# A nanobody against a DUF2087 domain-containing protein

Our target is a DUF2087 domain-containing protein: MTKSITDFQDEHGRITGWPSDRRVAHQQAILHHLRGLFESGVAYGRAEVERLLADHTTLEDPTILIPELVEGDYLATDGQTYWRADSRPGSPSAEPRG

Our starting nanobody, numbered sequentially along the chain, is: QVQLQESGGGLVQAGGSLTLSCAVSGLISSLNKVGWFRQAPGKEREFVAAISLSTPNTYYTDSVKGRFTISRDNAKNTVFLQMNSLKPEDTAVYYCAAATIENPRIRKLSPSQLYWGQGTQVTVSS

The two are predicted to dock like this:
């Protein structure tokens, strides 16, 4: 069970704030929610990740979320490419983009 | 049940290099991350670096970026910390730590939520 994140969403469901480190469970729930923006088995460039986060948050600098998504192992990266940590592109269970 | 055993600590001159090793045994499948913390005398234990066990992800505190490299050898269940360009302020006891799959953000966890090794001393002389 994850914490409710509705206090951090606007009427369109975009994330409106990043809670402090005293609210780690809310941070984790927000990151879990944001992971859903990314398709399993798809490789993303940095600019694509930034665009998805910018489209789904109202944060002034949504790139602050990228290290958090990586540290939480919601996204994996080799430094240039990002993917869902639960399914690496090109693995037997991954569906690469055509 | 997880055991962590550090090795590779020692005395080195400023500007020098050391490699620390952390051998991981026990229920490794329950773990998400292995990393390093350090504690200088009279200071709080602080995060240094961590590596994911299932992805290429690595994480470093700002003061070690560009100087330290964390890596792992999956076949031997061993995590390494290569420390280059060492400074006297890097002097500390270095602890290997492991986080479970359920609590993946190792820097956000209290010490009681982590598995710990016994520590290895690194001393950097000026």
């Amino acid at each position: 069970m994850t914490k409710s994140i509705t206090d951090f969403q606007d009427e369109h469901g975009r994330i409106t704030g990043w809670p402090s480190d005293r609210r780690v469970a809310h941070q984790q729930a927000i990151l879990h929610h944001l992971r859903g923006l990314f398709e399993s088995g798809v490789a993303y460039g940095r600019a694509e990740v930034e665009r998805l986060l910018a489209d789904h948050t109202t944060l002034e600098d949504p790139t602050i979320l990228i290290p958090e998504l990586v540290e939480g192992d919601y996204l994996a990266t080799d430094g240039q490419t990002y993917w869902r940590a639960d399914s690496r592109p090109g693995s037997p269970s991954a569906e690469p983009r055509g | 049940q997880v055991q962590l055993q550090e090795s590779g600590g020692g005395l080195v001159q400023a500007g020098g290099s050391l490699t620390l090793s952390c051998a991981v045994s026990g229920l490794i499948s329950s773990l998400n991350k292995v990393g390093w913390f350090r504690q200088a005398p009279g200071k709080e234990r602080e995060f240094v670096a961590a590596i994911s066990l299932s992805t290429p992800n690595t994480y470093y505190t700002d003061s070690v970026k560009g100087r330290f490299t964390i890596s792992r050898d999956n076949a031997k269940n061993t995590v390494f910390l290569q420390m280059n360009s060492l400074k006297p302020e890097d002097t500390a006891v270095y602890y290997c730590a492991a986080a479970t799959i359920e609590n993946p953000r190792i820097r956000k966890l209290s010490p009681s939520q982590l598995y710990w090794g016994q520590g290895t001393q690194v001393t950097v002389s000026s």

No binding was measured here, so every structure and outcome is a computed prediction.

## The CDR2 and CDR3 loops

We begin in CDR2 with S52R, which is predicted to bind far more weakly than the starting design, our reference until something scores above it. Ser52 hydrogen-bonds to the target's Asp73, and with arginine the nanobody has no reliable placement. You might expect a positive charge to suit an aspartate, but arginine is probably too large for the space serine occupies.

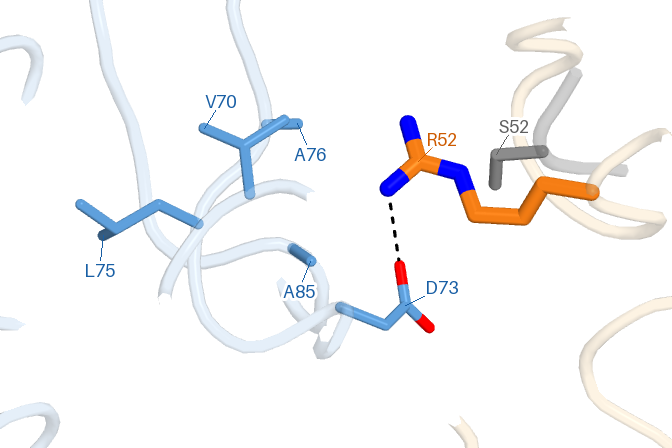
S52R near target Val70, Asp73 and Leu75, with the old side chain gray, the new one orange and target residues blue. Throughout, dashed lines are the polar contacts of just the one model drawn; the text goes by what most predictions agree on, which may be fewer bonds.

Over in CDR3, I106H scores below the reference. Ile106 only grazes the target's Glu71, yet with histidine the arrangement of the complex becomes uncertain. The contacts don't explain this result.

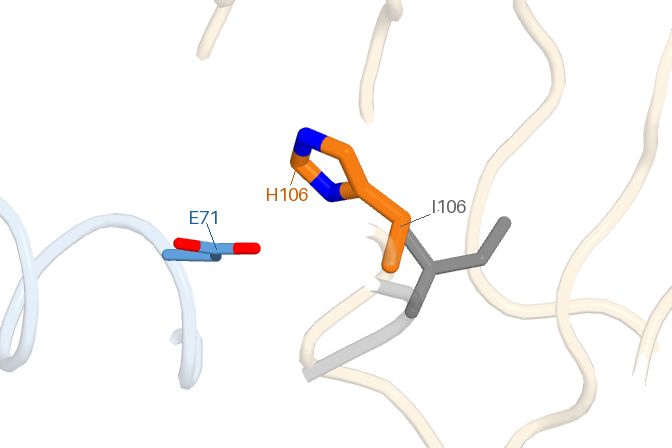
I106H beside the target's Glu71.

Next door, R105K is expected to reduce affinity. Look at what Arg105 does on the target: it hydrogen-bonds to Gln27 and the Val24 backbone, lies against Leu31, Glu71 and Gly72, and forms a salt bridge with Glu68. The lysine variant cannot be placed with confidence. Since the charge is unchanged, we can infer that arginine's reach and broad, hydrogen-bonding tip matter.

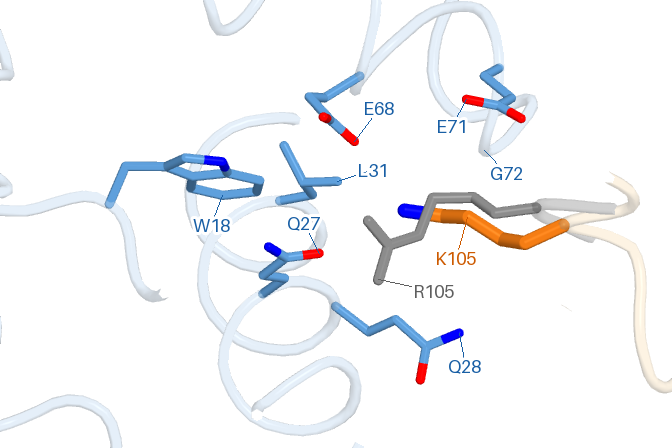
R105K among target Gln27, Leu31, Glu68 and Glu71.

Back in CDR2, N57S is predicted to bind more weakly. Asn57 hydrogen-bonds to the target's backbone at Val70, Leu75 and Thr77, bonds to Asp73 as well, and rests against Val70 and Ala76. Serine leaves the binding mode unresolved. It is polar too, but a short hydroxyl probably cannot span the same partners as an amide.

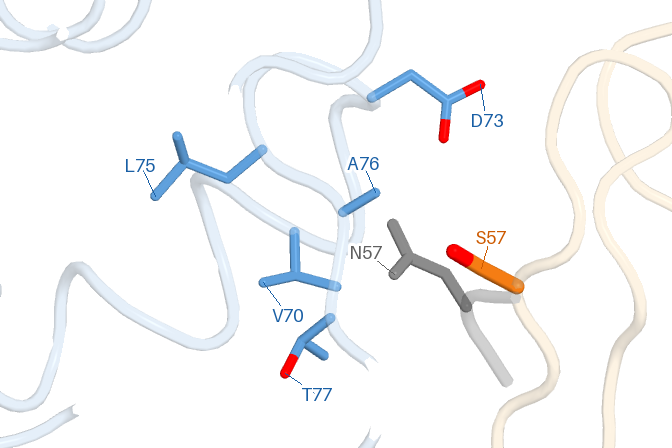
N57S with target Val70, Asp73, Leu75 and Thr77.

One position earlier, P56A scores below the reference. Pro56 sits against the target's Trp83, and the alanine variant gives no dependable complex. Proline rings pair well with aromatic faces and also restrain a loop, so the swap may cost both packing and shape.

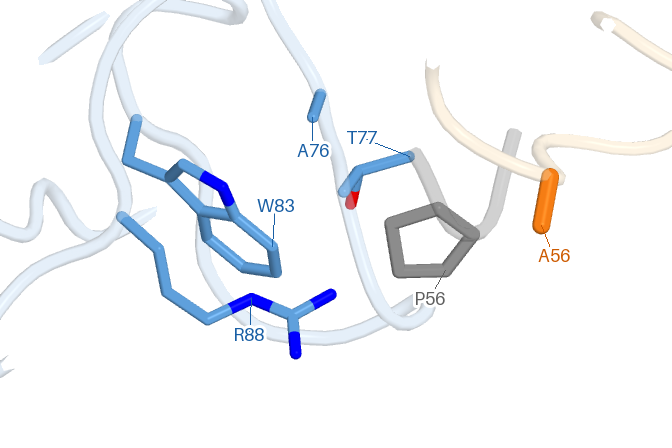
P56A near target Ala76, Thr77 and Trp83.

With K108G, in CDR3, expected affinity falls. Lys108 forms salt bridges with the target's Asp21 and Glu68 while leaning on Val24. Glycine removes the whole side chain, and the docking becomes uncertain. Lost charge, lost packing or a looser backbone could be responsible; this swap alone cannot separate them.

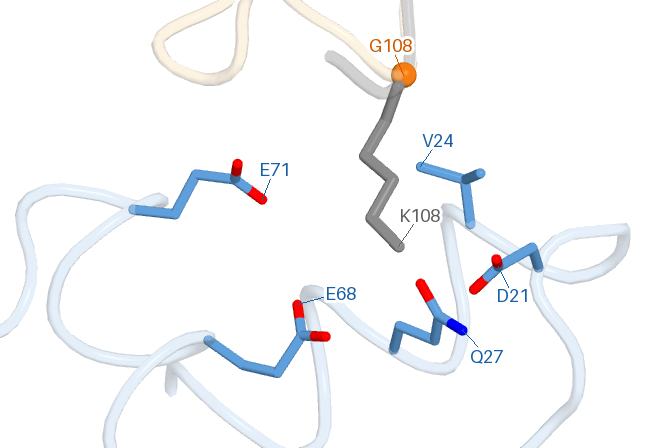
K108G facing target Asp21, Val24 and Glu68.

## CDR2 and the target from Val70 to Thr77

The T55P variant is predicted to bind more weakly than the reference. Thr55 touches Ala76, on a target strand, and we have no trustworthy picture of proline's contacts. Proline removes a hydroxyl and a backbone NH while restricting the chain, which may distort this turn of CDR2.

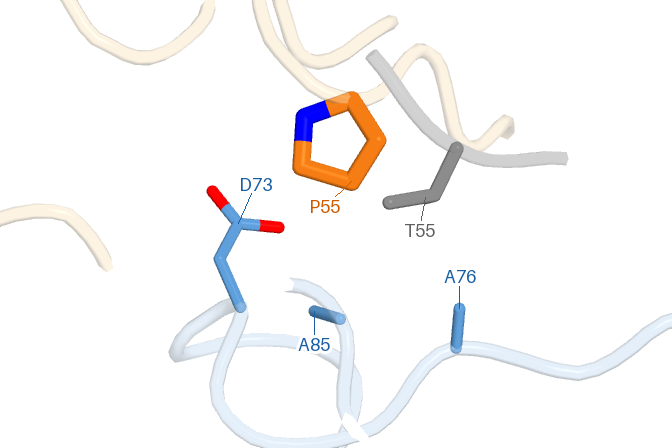
T55P alongside target Asp73, Ala76 and Ala85.

Further along the loop, Y59D scores about level with the reference, which stays in place. Tyr59 hydrogen-bonds to the target's Asp73 and Val70 backbone and lies against Val70 and Glu71. Aspartate gives that up and puts a negative charge near Glu71. Meanwhile, the salt bridge to Glu71 passes from the binder's Arg107 to Arg105, which loses its bond to target Val24. Tyrosine apparently contributes less than its contacts suggest.

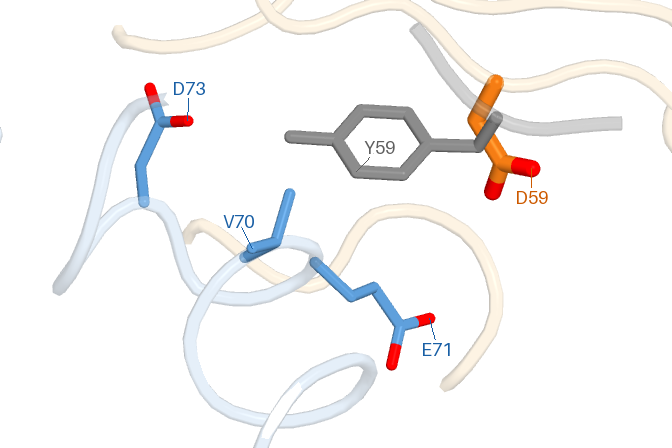
Y59D next to target Val70, Glu71 and Asp73.

Returning to position 57, N57V is expected to reduce affinity. Valine is close to asparagine in size, but its side chain cannot make those hydrogen bonds to the target's backbone and Asp73, and no clear binding mode emerges. Nonpolar bulk seems a poor substitute for the amide.

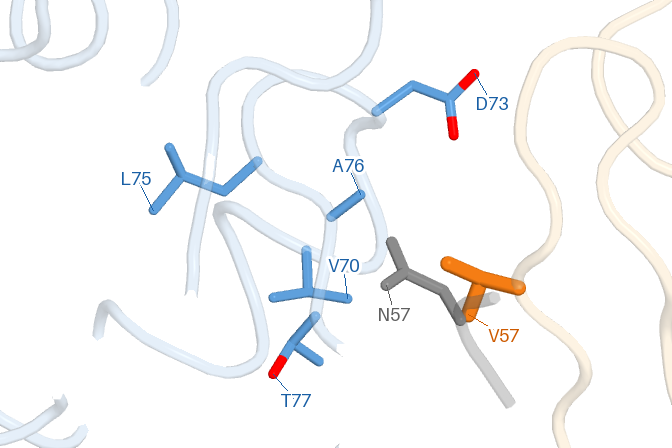
N57V against target Val70, Asp73, Leu75 and Thr77.

Now take Y59K, which is predicted to bind more tightly and becomes the reference. Lysine gives up tyrosine's hydrogen bonds and only brushes the target's Glu71. Elsewhere, binder Thr55 gains a hydrogen bond to target Asp73, and the backbone of binder Glu102 gains one to target Gln28, while Arg107 loses its backbone bond to Glu71. Positive charge plausibly suits this acidic patch, though the benefit may also come from those adjustments.

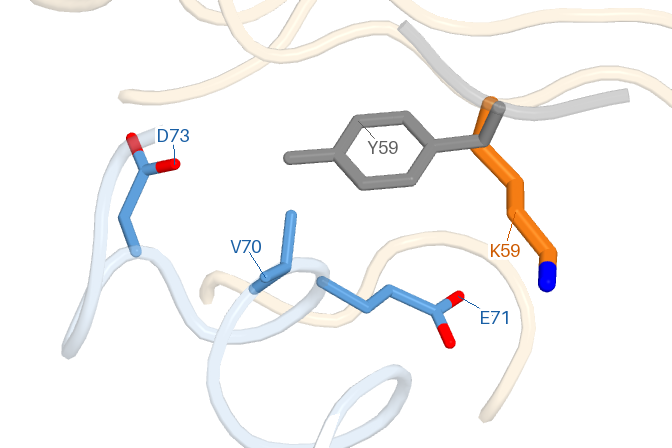
Y59K next to target Val70, Glu71 and Asp73.

## Around the target's Trp83, Glu68 and Asp73

With Y59K carried forward, P56Y scores far below the reference. Proline's contact with the target's Trp83 gives way to an uncertain complex. Neither small alanine nor aromatic tyrosine replaces it, which suggests that proline's particular shape and backbone restraint are what count.

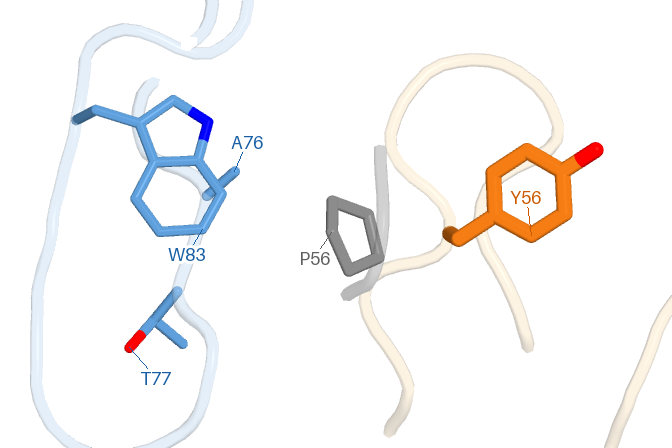
P56Y near target Ala76, Thr77 and Trp83.

In CDR3, R105D is predicted to bind far more weakly. Arg105 pairs with the target's Glu68, bonds to Gln27 and lies along Glu71, whereas the aspartate variant finds no convincing fit. A short, negative side chain would lose that reach and probably be repelled by both glutamates.

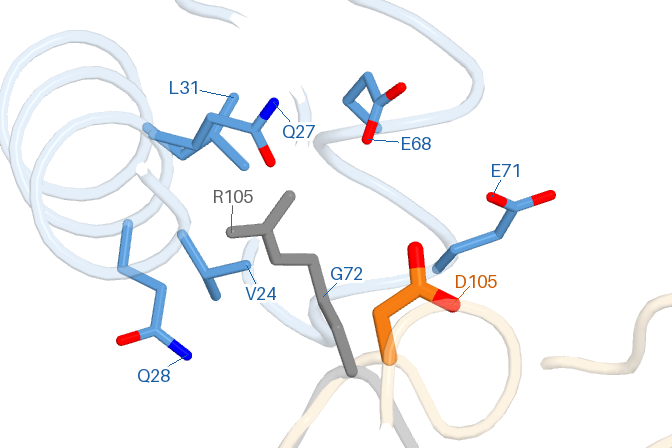
R105D among target Gln27, Leu31, Glu68 and Glu71.

The CDR2 swap N57G is expected to reduce affinity sharply. Glycine has no side chain to take over Asn57's bonds to the target's Val70, Asp73, Leu75 and Thr77, and the nanobody's position is left in doubt. Extra flexibility in the loop may compound the loss.

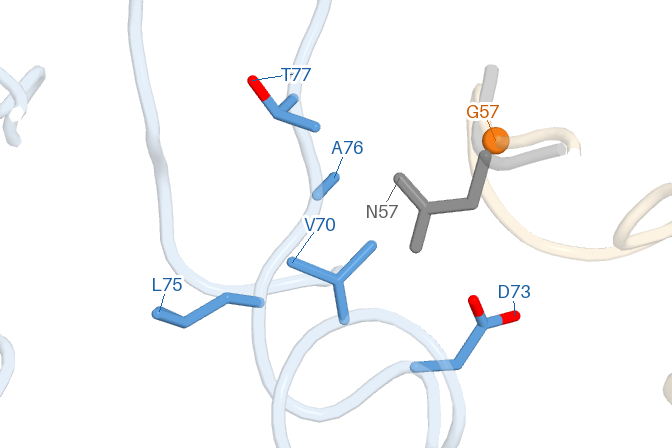
N57G laid onto the earlier design's pose, with target Val70, Asp73, Leu75 and Thr77.

What about a longer side chain there? N57M scores far below the reference. Methionine offers flexible nonpolar bulk where the target's backbone presents hydrogen-bonding groups, and the complex is again poorly defined. Taken with serine, valine and glycine, it suggests that this site needs both the size and the polarity of asparagine.

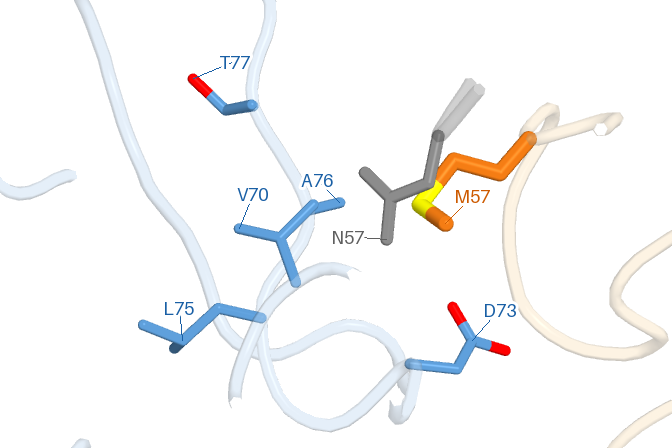
N57M against target Val70, Asp73, Leu75 and Ala76.

## CDR3 and the target's helices

The P104S variant is predicted to bind more tightly, so this swap joins Y59K in the reference. Pro104 rests on the target's Gly72, while serine only skims Glu71 and Gly72. The binder's Lys59 now settles against Glu71, but Asn57 loses its packing with target Ala76, Arg105 its bond to the Val24 backbone, and Lys108 its salt bridge to Glu68. These contacts don't explain the gain; perhaps releasing proline's restraint lets CDR3 sit more comfortably.

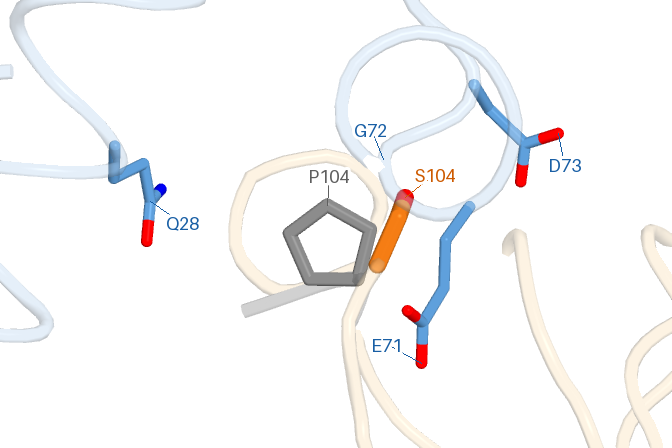
P104S beside target Gln28, Glu71, Gly72 and Asp73.

On that background, K108L is expected to enhance affinity, and it too is carried forward. Lys108 forms a salt bridge with the target's Asp21 and touches Val24; leucine nestles against both. The binder's Arg107 picks up a salt bridge to Asp21, Asn103 gains a hydrogen bond to the target's Gly72 backbone, and Asn57 regains its contact with Ala76. Recall that glycine here scores below lysine. Together, the two swaps suggest that packing matters more than charge at this position.

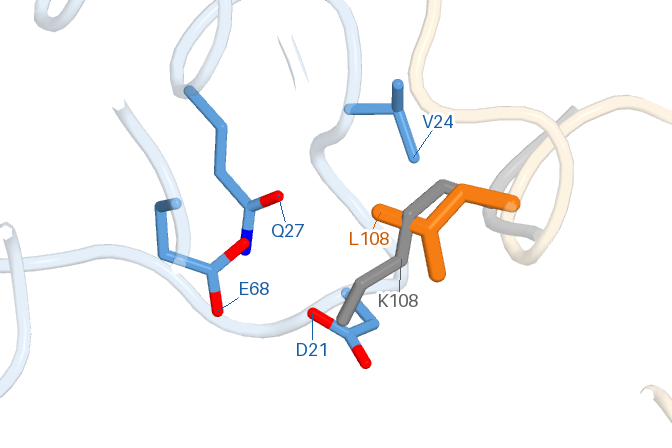
K108L facing target Asp21, Val24, Gln27 and Glu68.

At the neighboring position, R107G scores below the reference. By now Arg107 forms salt bridges with the target's Asp21, Glu68 and Glu71, and also lies against Glu71. Glycine keeps only a faint contact with Glu71, so the likely cost is leaving that acidic cluster without a central positive partner.

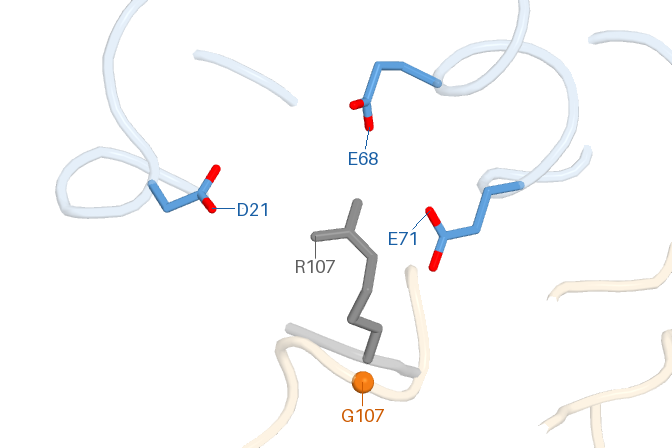
R107G with target Asp21, Glu68 and Glu71.

## The whole interface

The best design overall is Y59K+P104S+K108L. It scores far above the starting nanobody, and its interface is predicted with confidence.

Here is its sequence: QVQLQESGGGLVQAGGSLTLSCAVSGLISSLNKVGWFRQAPGKEREFVAAISLSTPNTKYTDSVKGRFTISRDNAKNTVFLQMNSLKPEDTAVYYCAAATIENSRIRLLSPSQLYWGQGTQVTVSS

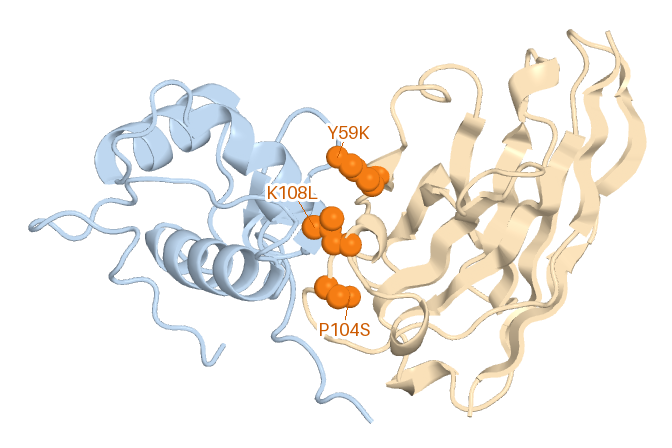
The final complex, with the target pale blue, the binder pale orange and the side chains of Y59K+P104S+K108L as orange spheres.

So what does this target want from a binder? Around its Asp73 and the adjoining strand, the predictions favor compact polar side chains: Asn57 to bond with the target's backbone, and Ser52 and Thr55 to bond with Asp73, which also pairs with Lys33 of CDR1. They favor keeping Pro56 against the target's Trp83.

Facing the target's acidic Asp21, Glu68 and Glu71, they favor long, positive side chains: Arg105, Arg107 and Lys59, which forms a salt bridge with Glu71 in the final model. Leucine is preferred at binder position 108, against target Val24, and serine over proline at 104, beside Asn103 and its bonds to the target's backbone.

The predictions argue against bulk at 52, proline at 55, histidine at 106, glycine at 107 or 108, and every replacement tried for Pro56, Asn57 and Arg105, even one as conservative as lysine for arginine.